# Designing a minibinder against PtsN

The binder covers a mixed surface on PtsN, the PTS IIA-like nitrogen-regulatory protein of Gammaproteobacteria. Here helices, strands and loops meet to form a nonpolar patch bordered by charged side chains.

Target sequence: MNLAEFLKPSAVTINTDITSKKRALEEVSRLLTAHAELVSEKDVLTSLINREKLGSTGLGAGVAIPHGRLKGLESAVAAFVKLGQPIDYDANDEQPVDLVFGLLVPQEATAEHLQILAKIAEMFRDENNLAAIRQAGDSETVHKLLTSPQGA

Starting binder, 71 residues: SIEEMERELEELMKNPLEDPERAREIILRIVKKVPKKEERNLIKDINSPEFLFEIGFIIFELFNALKRMRQ

Predicted complex (target, then binder):
Amino acid sequence: MNLAEFLKPSAVTINTDITSKKRALEEVSRLLTAHAELVSEKDVLTSLINREKLGSTGLGAGVAIPHGRLKGLESAVAAFVKLGQPIDYDANDEQPVDLVFGLLVPQEATAEHLQILAKIAEMFRDENNLAAIRQAGDSETVHKLLTSPQGA
Amino acid sequence: SIEEMERELEELMKNPLEDPERAREIILRIVKKVPKKEERNLIKDINSPEFLFEIGFIIFELFNALKRMRQ
Repeated sequence: MNLAEFLKPSAVTINTDITSKKRALEEVSRLLTAHAELVSEKDVLTSLINREKLGSTGLGAGVAIPHGRLKGLESAVAAFVKLGQPIDYDANDEQPVDLVFGLLVPQEATAEHLQILAKIAEMFRDENNLAAIRQAGDSETVHKLLTSPQGA
Repeated sequence: SIEEMERELEELMKNPLEDPERAREIILRIVKKVPKKEERNLIKDINSPEFLFEIGFIIFELFNALKRMRQ
């Protein structure tokens, strides 16, 4: 599976103005909506918030993966926001979050869709990947780091 | 042992959907061995209708729980 199928370069941003979890989720929702068909930004944000109500999607080590399933969506879509400073996200390790990876999949998800979240979580367990993403100075470099296979 | 459970989770993470029944069995067994506070949080996710979508997130949460038990 290649994340480039779901994460377009224009869905990756570096944002220094976001200072709260709510605004981070709103920005992720905007990016996801821009790369999805037949869905509204309000429905996207509602899906992410509904998942957050079940427990924070802040995995730890400064990473959050807000995600959801959405009726009307035809294919998986992803977005990524690198924040200018860590924010309070109620993450599971109680650390602030500076890397936010958003994921939406169709309500009737395929087996391939079900694997996407696990692959993202596995990628973010690698401290070298996190360090490289944090050091990157532009969204194009961040996109390449997120979508390039790490294995050579 | 904690090390044995960590090895089981590491193997699951490689392809957690290859054998979903086996994955659920391993996850449920490990959940019962973590502190009650963490068990309650993880049980909510495991019993959700979205278990297969969340499986990678759940495995990661279990790694964190086992890491805390080493303390």

All structures and changes in binding here come from computation, with nothing measured at the bench. Each round makes one or two swaps in the template, the best design so far, and only an improvement replaces it.

## Round 1: P16I and L17T

In a binder loop, Pro16 grazes target Ala118, and Leu17 rests on target Leu114 and Gln115. What happens with isoleucine and threonine in their places?

Prediction: Computed binding holds steady. Ile16 meets target Gln115, while Thr17 keeps leucine's partners, adds target Ala111 and hydrogen-bonds to Gln115. Extra contacts need not make a better design.

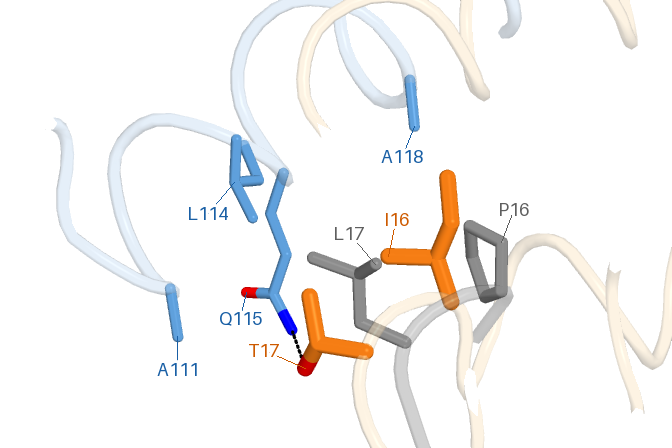
P16I and L17T near target Ala111, Leu114, Gln115 and Ala118, with old side chains gray, new ones orange and target residues blue. Dashes in these pictures mark polar contacts in a single prediction; the text goes by what most predictions agree on, which may be fewer bonds.

## Round 2: K44M

Lys44, in binder helix 3, brushes target Leu54. How does uncharged methionine compare?

Prediction: The swap is predicted to be neutral. Met44 finds no lasting partner, suggesting that this position contributes little.

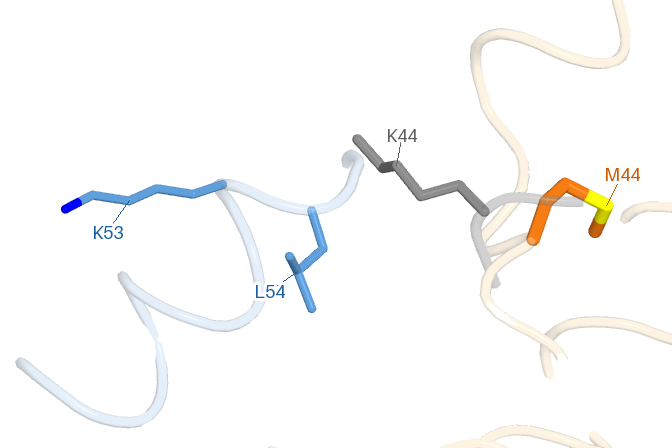
K44M beside target Lys53 and Leu54.

## Round 3: L17V and E54Y

Binder Leu17 lies against target Leu114 and Gln115. Glu54, in binder helix 4, forms a salt bridge with target Arg51 and a hydrogen bond with His67. What do valine and tyrosine do?

Prediction: Together they are expected to reduce affinity. The binder cannot be placed reliably, so its new contacts are unknown. Losing the negative charge opposite Arg51 is a plausible cause, though valine may contribute.

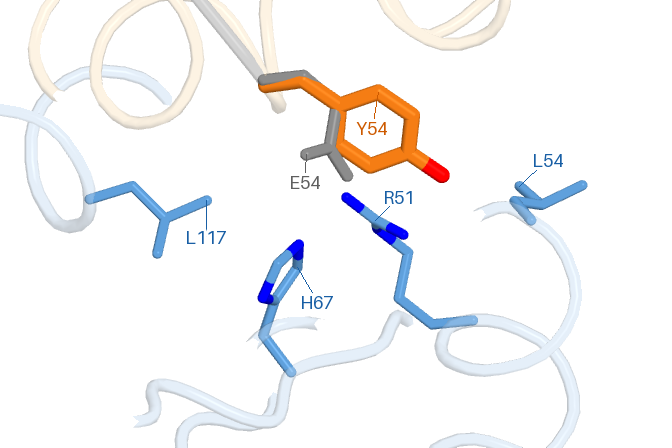
E54Y with target Arg51, Leu54, His67 and Leu117.

## Round 4: M13S and F60D

Met13, in binder helix 1, touches target Glu122, and Phe60, in helix 4, contacts target Leu59 and Arg125. What if they become serine and aspartate?

Prediction: Computed binding goes down, and no dependable bound arrangement emerges. Both swaps remove nonpolar surface, and aspartate might repel target Glu122, but their effects cannot be separated.

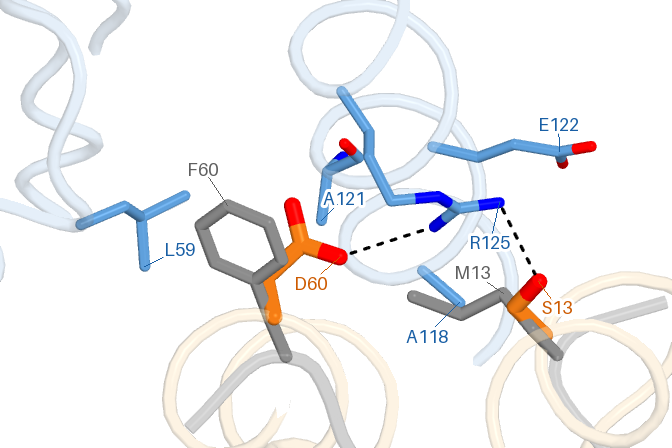
M13S and F60D near target Leu59, Glu122 and Arg125.

## Round 5: G56L and F60W

On binder helix 4, Gly56 lies just within reach of target Ala118 and Ala121, while Phe60 meets target Leu59 and Arg125. How do the larger leucine and tryptophan fare?

Prediction: The pair is computed to be unfavorable. The binder's placement is uncertain, but one or both side chains may crowd the target.

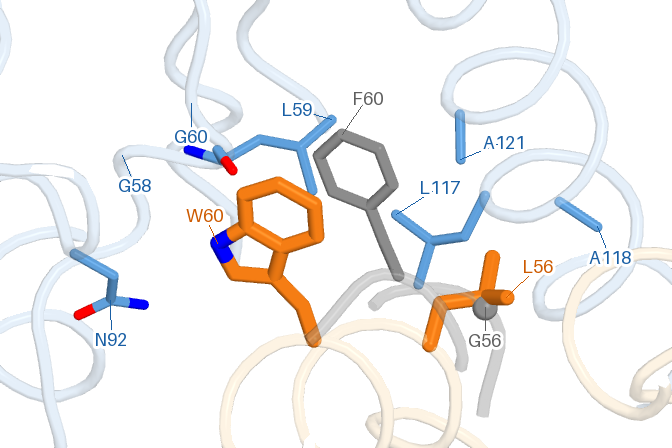
G56L and F60W among target Leu59, Leu117, Ala118 and Ala121.

## Round 6: F57L and F63R

Also on binder helix 4, Phe57 nestles among target Thr57, Leu59, His67 and Leu117, and Phe63 leans on target Arg125. What follows from leucine and arginine here?

Prediction: Affinity is expected to stay about the same. Leu57 retains only target Leu59 and Leu117. Arg63 pairs with target Glu122 but sits against the like-charged Arg125, so gains and losses may cancel.

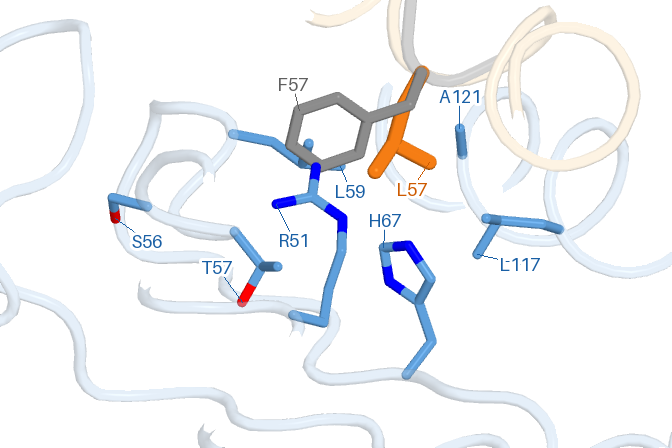
F57L with target Thr57, Leu59, His67 and Leu117.

## Round 7: K44W

Binder Lys44 makes only glancing contact with target Leu54. What does a broad tryptophan ring change?

Prediction: Computed binding hardly moves, and the starting design remains the template. Like methionine, tryptophan makes no steady contact, so nonpolar bulk here seems to go unused.

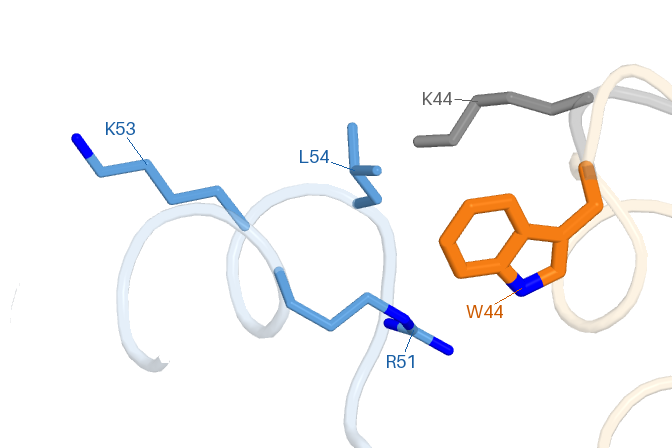
K44W near target Arg51, Lys53 and Leu54.

## Round 8: E50D and F63L

Glu50, in the binder loop before helix 4, forms a salt bridge with target Arg69, and binder Phe63 rests on target Arg125. What if they shrink to aspartate and leucine?

Prediction: The pair is predicted to boost binding, and both swaps enter the template. Asp50 keeps the bridge and now also presses against Arg69, while Leu63 still meets Arg125.

Elsewhere, binder Lys37 and Asp45 gain salt bridges to target Glu94 and Arg51, respectively, although some packing is lost. The smaller side chains may let the binder settle differently, but neither can be credited alone.

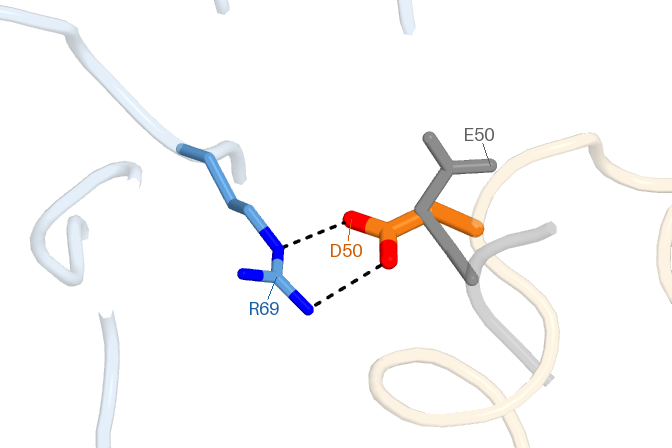
E50D beside target Arg69.

## Round 9: S48L and N64Y

The binder's loop residue Ser48 skims target Leu54, and its helix 4 residue Asn64 lightly touches target Leu59 and Arg125. What do leucine and tyrosine bring?

Prediction: The combination is predicted to be neutral. Leu48 has no stable partner. Tyr64 lies against target Leu59, Gly60 and Arg125 and hydrogen-bonds to the Phe124 backbone. The salt bridges from binder Lys37 and Asp45 disappear, perhaps offsetting that gain.

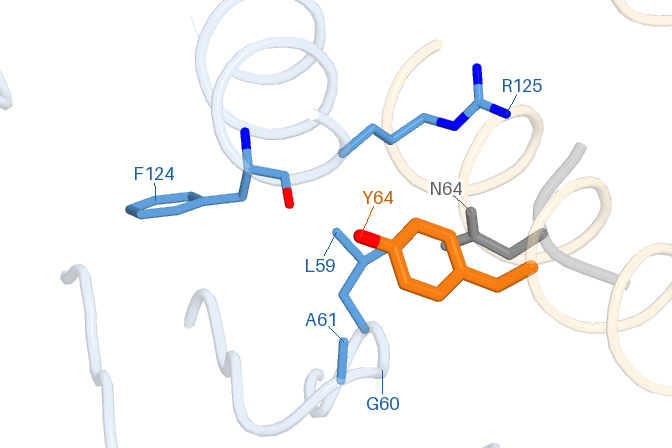
N64Y with target Leu59, Gly60, Phe124 and Arg125.

## Round 10: F53V and R68V

Phe53, early in binder helix 4, sits among target His67, Gly68, Arg69, Leu103, Val105, Leu114 and Leu117. Near that helix's far end, Arg68 touches target Asp93. What if both become valine?

Prediction: Computed binding goes down sharply, leaving no trustworthy model of the complex. Valine is probably too small to fill the ring's pocket, though losing Arg68 may also matter.

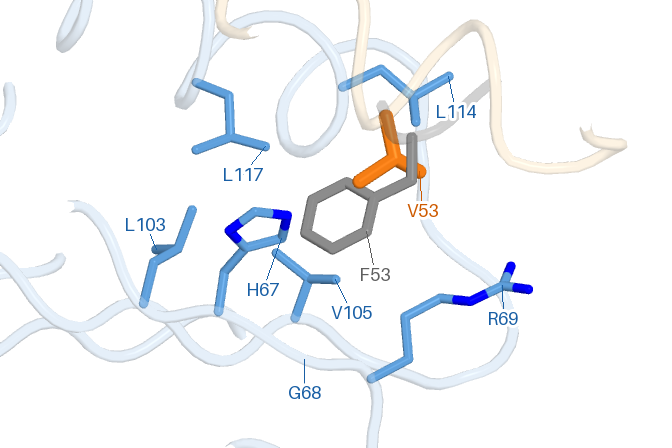
F53V amid target His67, Arg69, Leu103, Val105, Leu114 and Leu117.

## Round 11: E54D

Binder Glu54 lies against target Arg51 and His67 and makes polar bonds to both. How does aspartate, with the same charge and one carbon fewer, compare?

Prediction: This swap is predicted to diminish binding. Asp54 keeps the salt bridge and hydrogen bond but loses the packing, and binder Phe57 loses contact with target His67. Reach appears to matter along with charge.

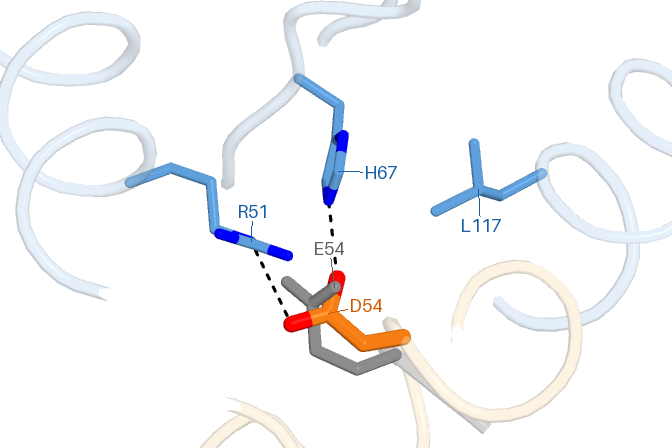
E54D beside target Arg51, His67 and Leu117.

## Round 12: D50R and F53D

Binder Asp50 pairs with target Arg69, and binder Phe53 fills the neighboring pocket. What happens with arginine at the first position and aspartate at the second?

Prediction: The swaps are predicted to be deleterious. Arg50 contacts target Leu54 instead of Arg69. Asp53 takes over the salt bridge but makes none of the ring's packing contacts. A relocated charge pair apparently cannot compensate for a vacated nonpolar pocket.

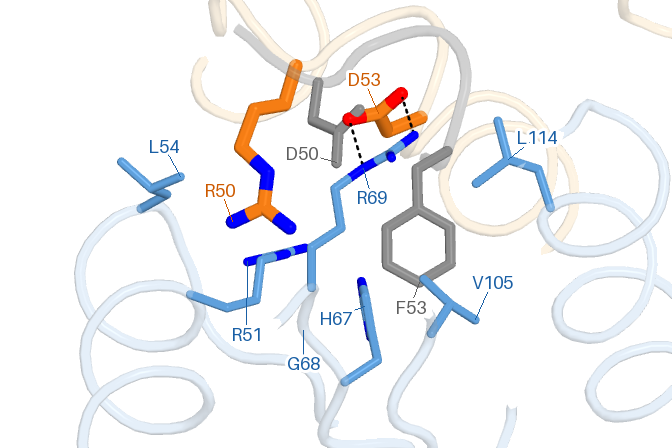
D50R and F53D with target Leu54, His67, Arg69, Val105 and Leu114.

## Round 13: L52E and E61V

On binder helix 4, Leu52 scarcely reaches target Leu114, and Glu61 hydrogen-bonds to target Asn92. How do glutamate at 52 and valine at 61 fare?

Prediction: They are expected to enhance affinity greatly, and both join the template. Glu52 stays marginal, whereas Val61 fits against target Leu59 and Asn92. Binder Lys37 shifts its salt bridge from target Glu94 to Asp90.

Covering Leu59 with a nonpolar group may spare the cost of stripping water from a charge, although valine is not tested alone.

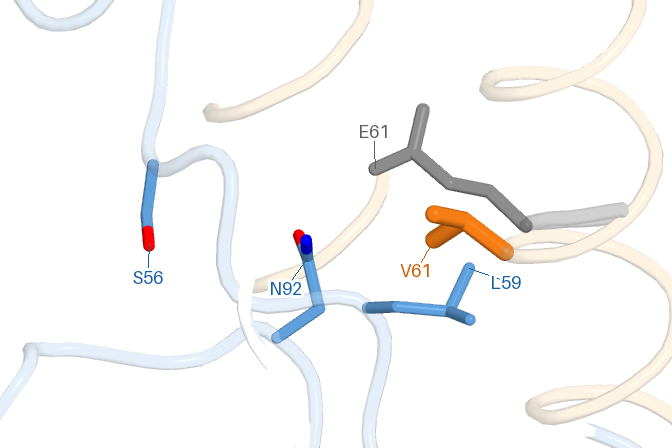
E61V near target Ser56, Leu59 and Asn92.

## Round 14: F60A

Binder Phe60 now spans target Ala118, Ala121, Glu122 and Arg125. What happens with only alanine's methyl group there?

Prediction: Computed binding goes up, and the template takes Ala60. It still touches target Ala121 and Arg125, and binder Met13 regains contact with target Glu122. A small side chain may let the binder sit more comfortably against this target helix.

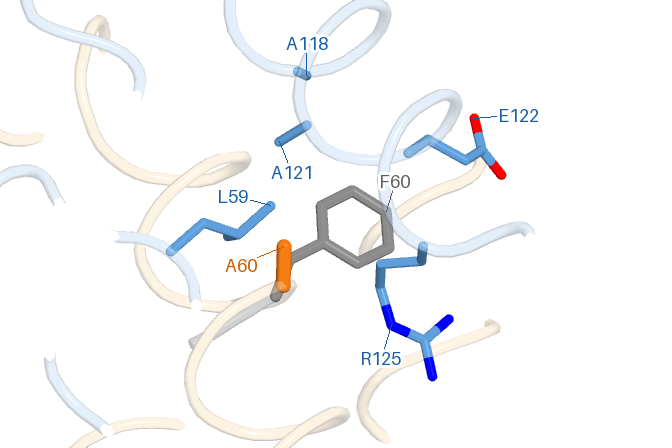
F60A facing target Ala118, Ala121, Glu122 and Arg125.

## Round 15: L17N and N64E

Binder Leu17 covers target Leu114 and Gln115, while binder Asn64 hydrogen-bonds to target Arg125 and the Leu59 backbone. What comes of asparagine and glutamate, respectively?

Prediction: Little change in affinity is expected. Asn17 only grazes leucine's partners, while binder Glu64 and Arg68 form salt bridges with target Arg125 and Asp93. These may simply balance the lost packing and backbone bond.

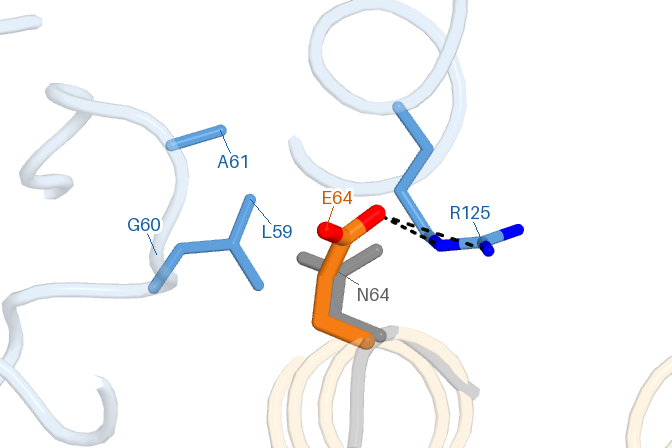
N64E with target Leu59, Gly60, Ala61 and Arg125.

## Round 16: A60K

Binder Ala60 sits against target Ala121 and Arg125. What does a long, positively charged lysine do here?

Prediction: Lysine is computed to be unfavorable. It forms a salt bridge with target Glu122 but approaches the positive Arg125, and binder Met13 loses its Glu122 contact. Repulsion and crowding probably outweigh the bridge.

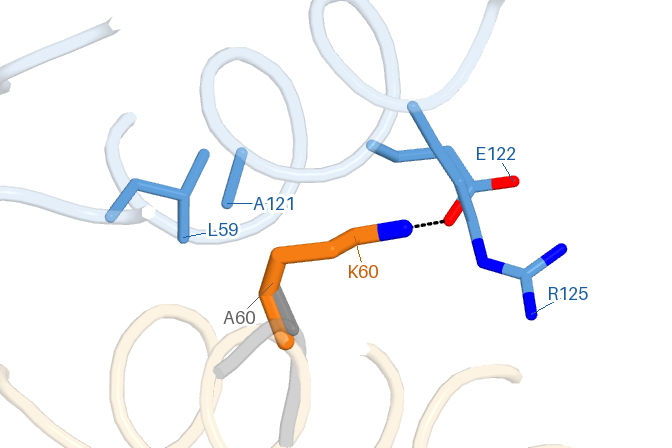
A60K beside target Ala121, Glu122 and Arg125.

## Round 17: D45N and F57Y

Asp45, in binder helix 3, pairs with target Arg51, and binder Phe57 contacts target Thr57, Leu59, His67 and Leu117. What if the acid becomes an amide and the ring gains a hydroxyl?

Prediction: Computed binding stays level. Asn45 gives up the salt bridge. Tyr57 loses target His67 but hydrogen-bonds to target Asn92 and the Ser56 backbone, possibly making an even trade.

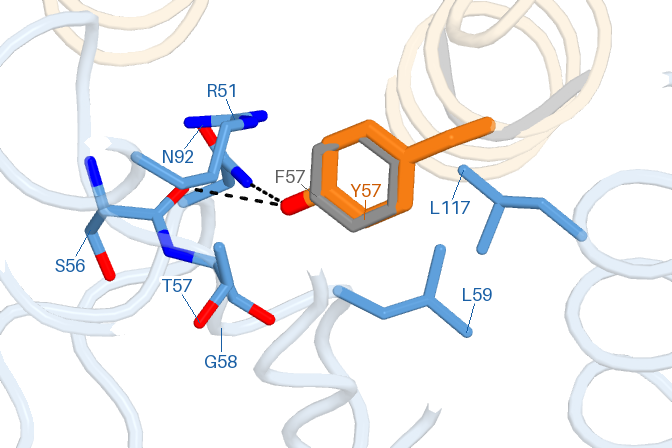
F57Y among target Ser56, Thr57, Leu59, Asn92 and Leu117.

## Round 18: L17S and E38I

Binder Leu17 meets target Leu114 and Gln115, and Glu38, in binder helix 3, touches target Asn92. How do serine and isoleucine compare?

Prediction: These swaps are predicted to be neutral, so the template stands. Both new residues make only faint contact. Binder Pro16 and Glu52 settle against target Gln115 and Leu114, which may compensate.

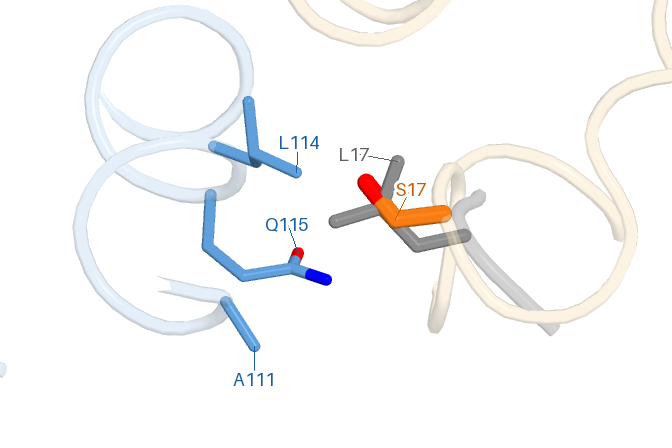
L17S near target Ala111, Leu114 and Gln115.

## What PtsN wants from a binder

The best design comes from round 14 and carries E50D, L52E, F60A, E61V and F63L. Its interface is modelled with confidence, and it is predicted to bind far better than the start.

Final sequence: SIEEMERELEELMKNPLEDPERAREIILRIVKKVPKKEERNLIKDINSPDFEFEIGFIIAVLLNALKRMRQ

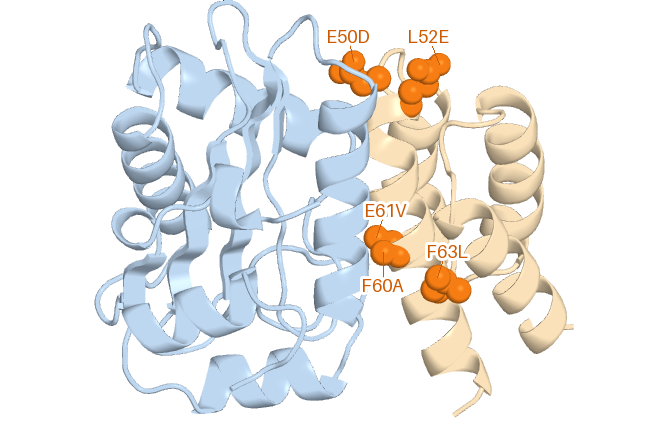
The whole final complex, with the target pale blue, the binder pale orange and side chains that differ from the start as orange spheres.

The predictions favor an interface carried by binder helix 4. Phe53 fills the pocket around target Val105 and Leu114, while Glu54 has both the charge and the length to engage target Arg51 and His67. Binder Phe57 covers target Leu59 and Leu117, with leucine and tyrosine tolerated in the pairs tried.

Further along that helix, the favored designs have a small alanine at 60, a compact nonpolar valine at 61 and leucine at 63. Complementary charges surround this core: binder Asp50, Asp45, Lys37 and Lys67 face target Arg69, Arg51, Asp90 and Glu127, respectively. Binder positions 17, 44 and 64 appear more forgiving.

The predictions argue against a small or charged residue at binder position 53, shortening or removing the acid at 54, and bulk or charge at 60, though several of these lessons rest on paired swaps. On this surface, they favor a side chain that fits over one that merely adds contacts.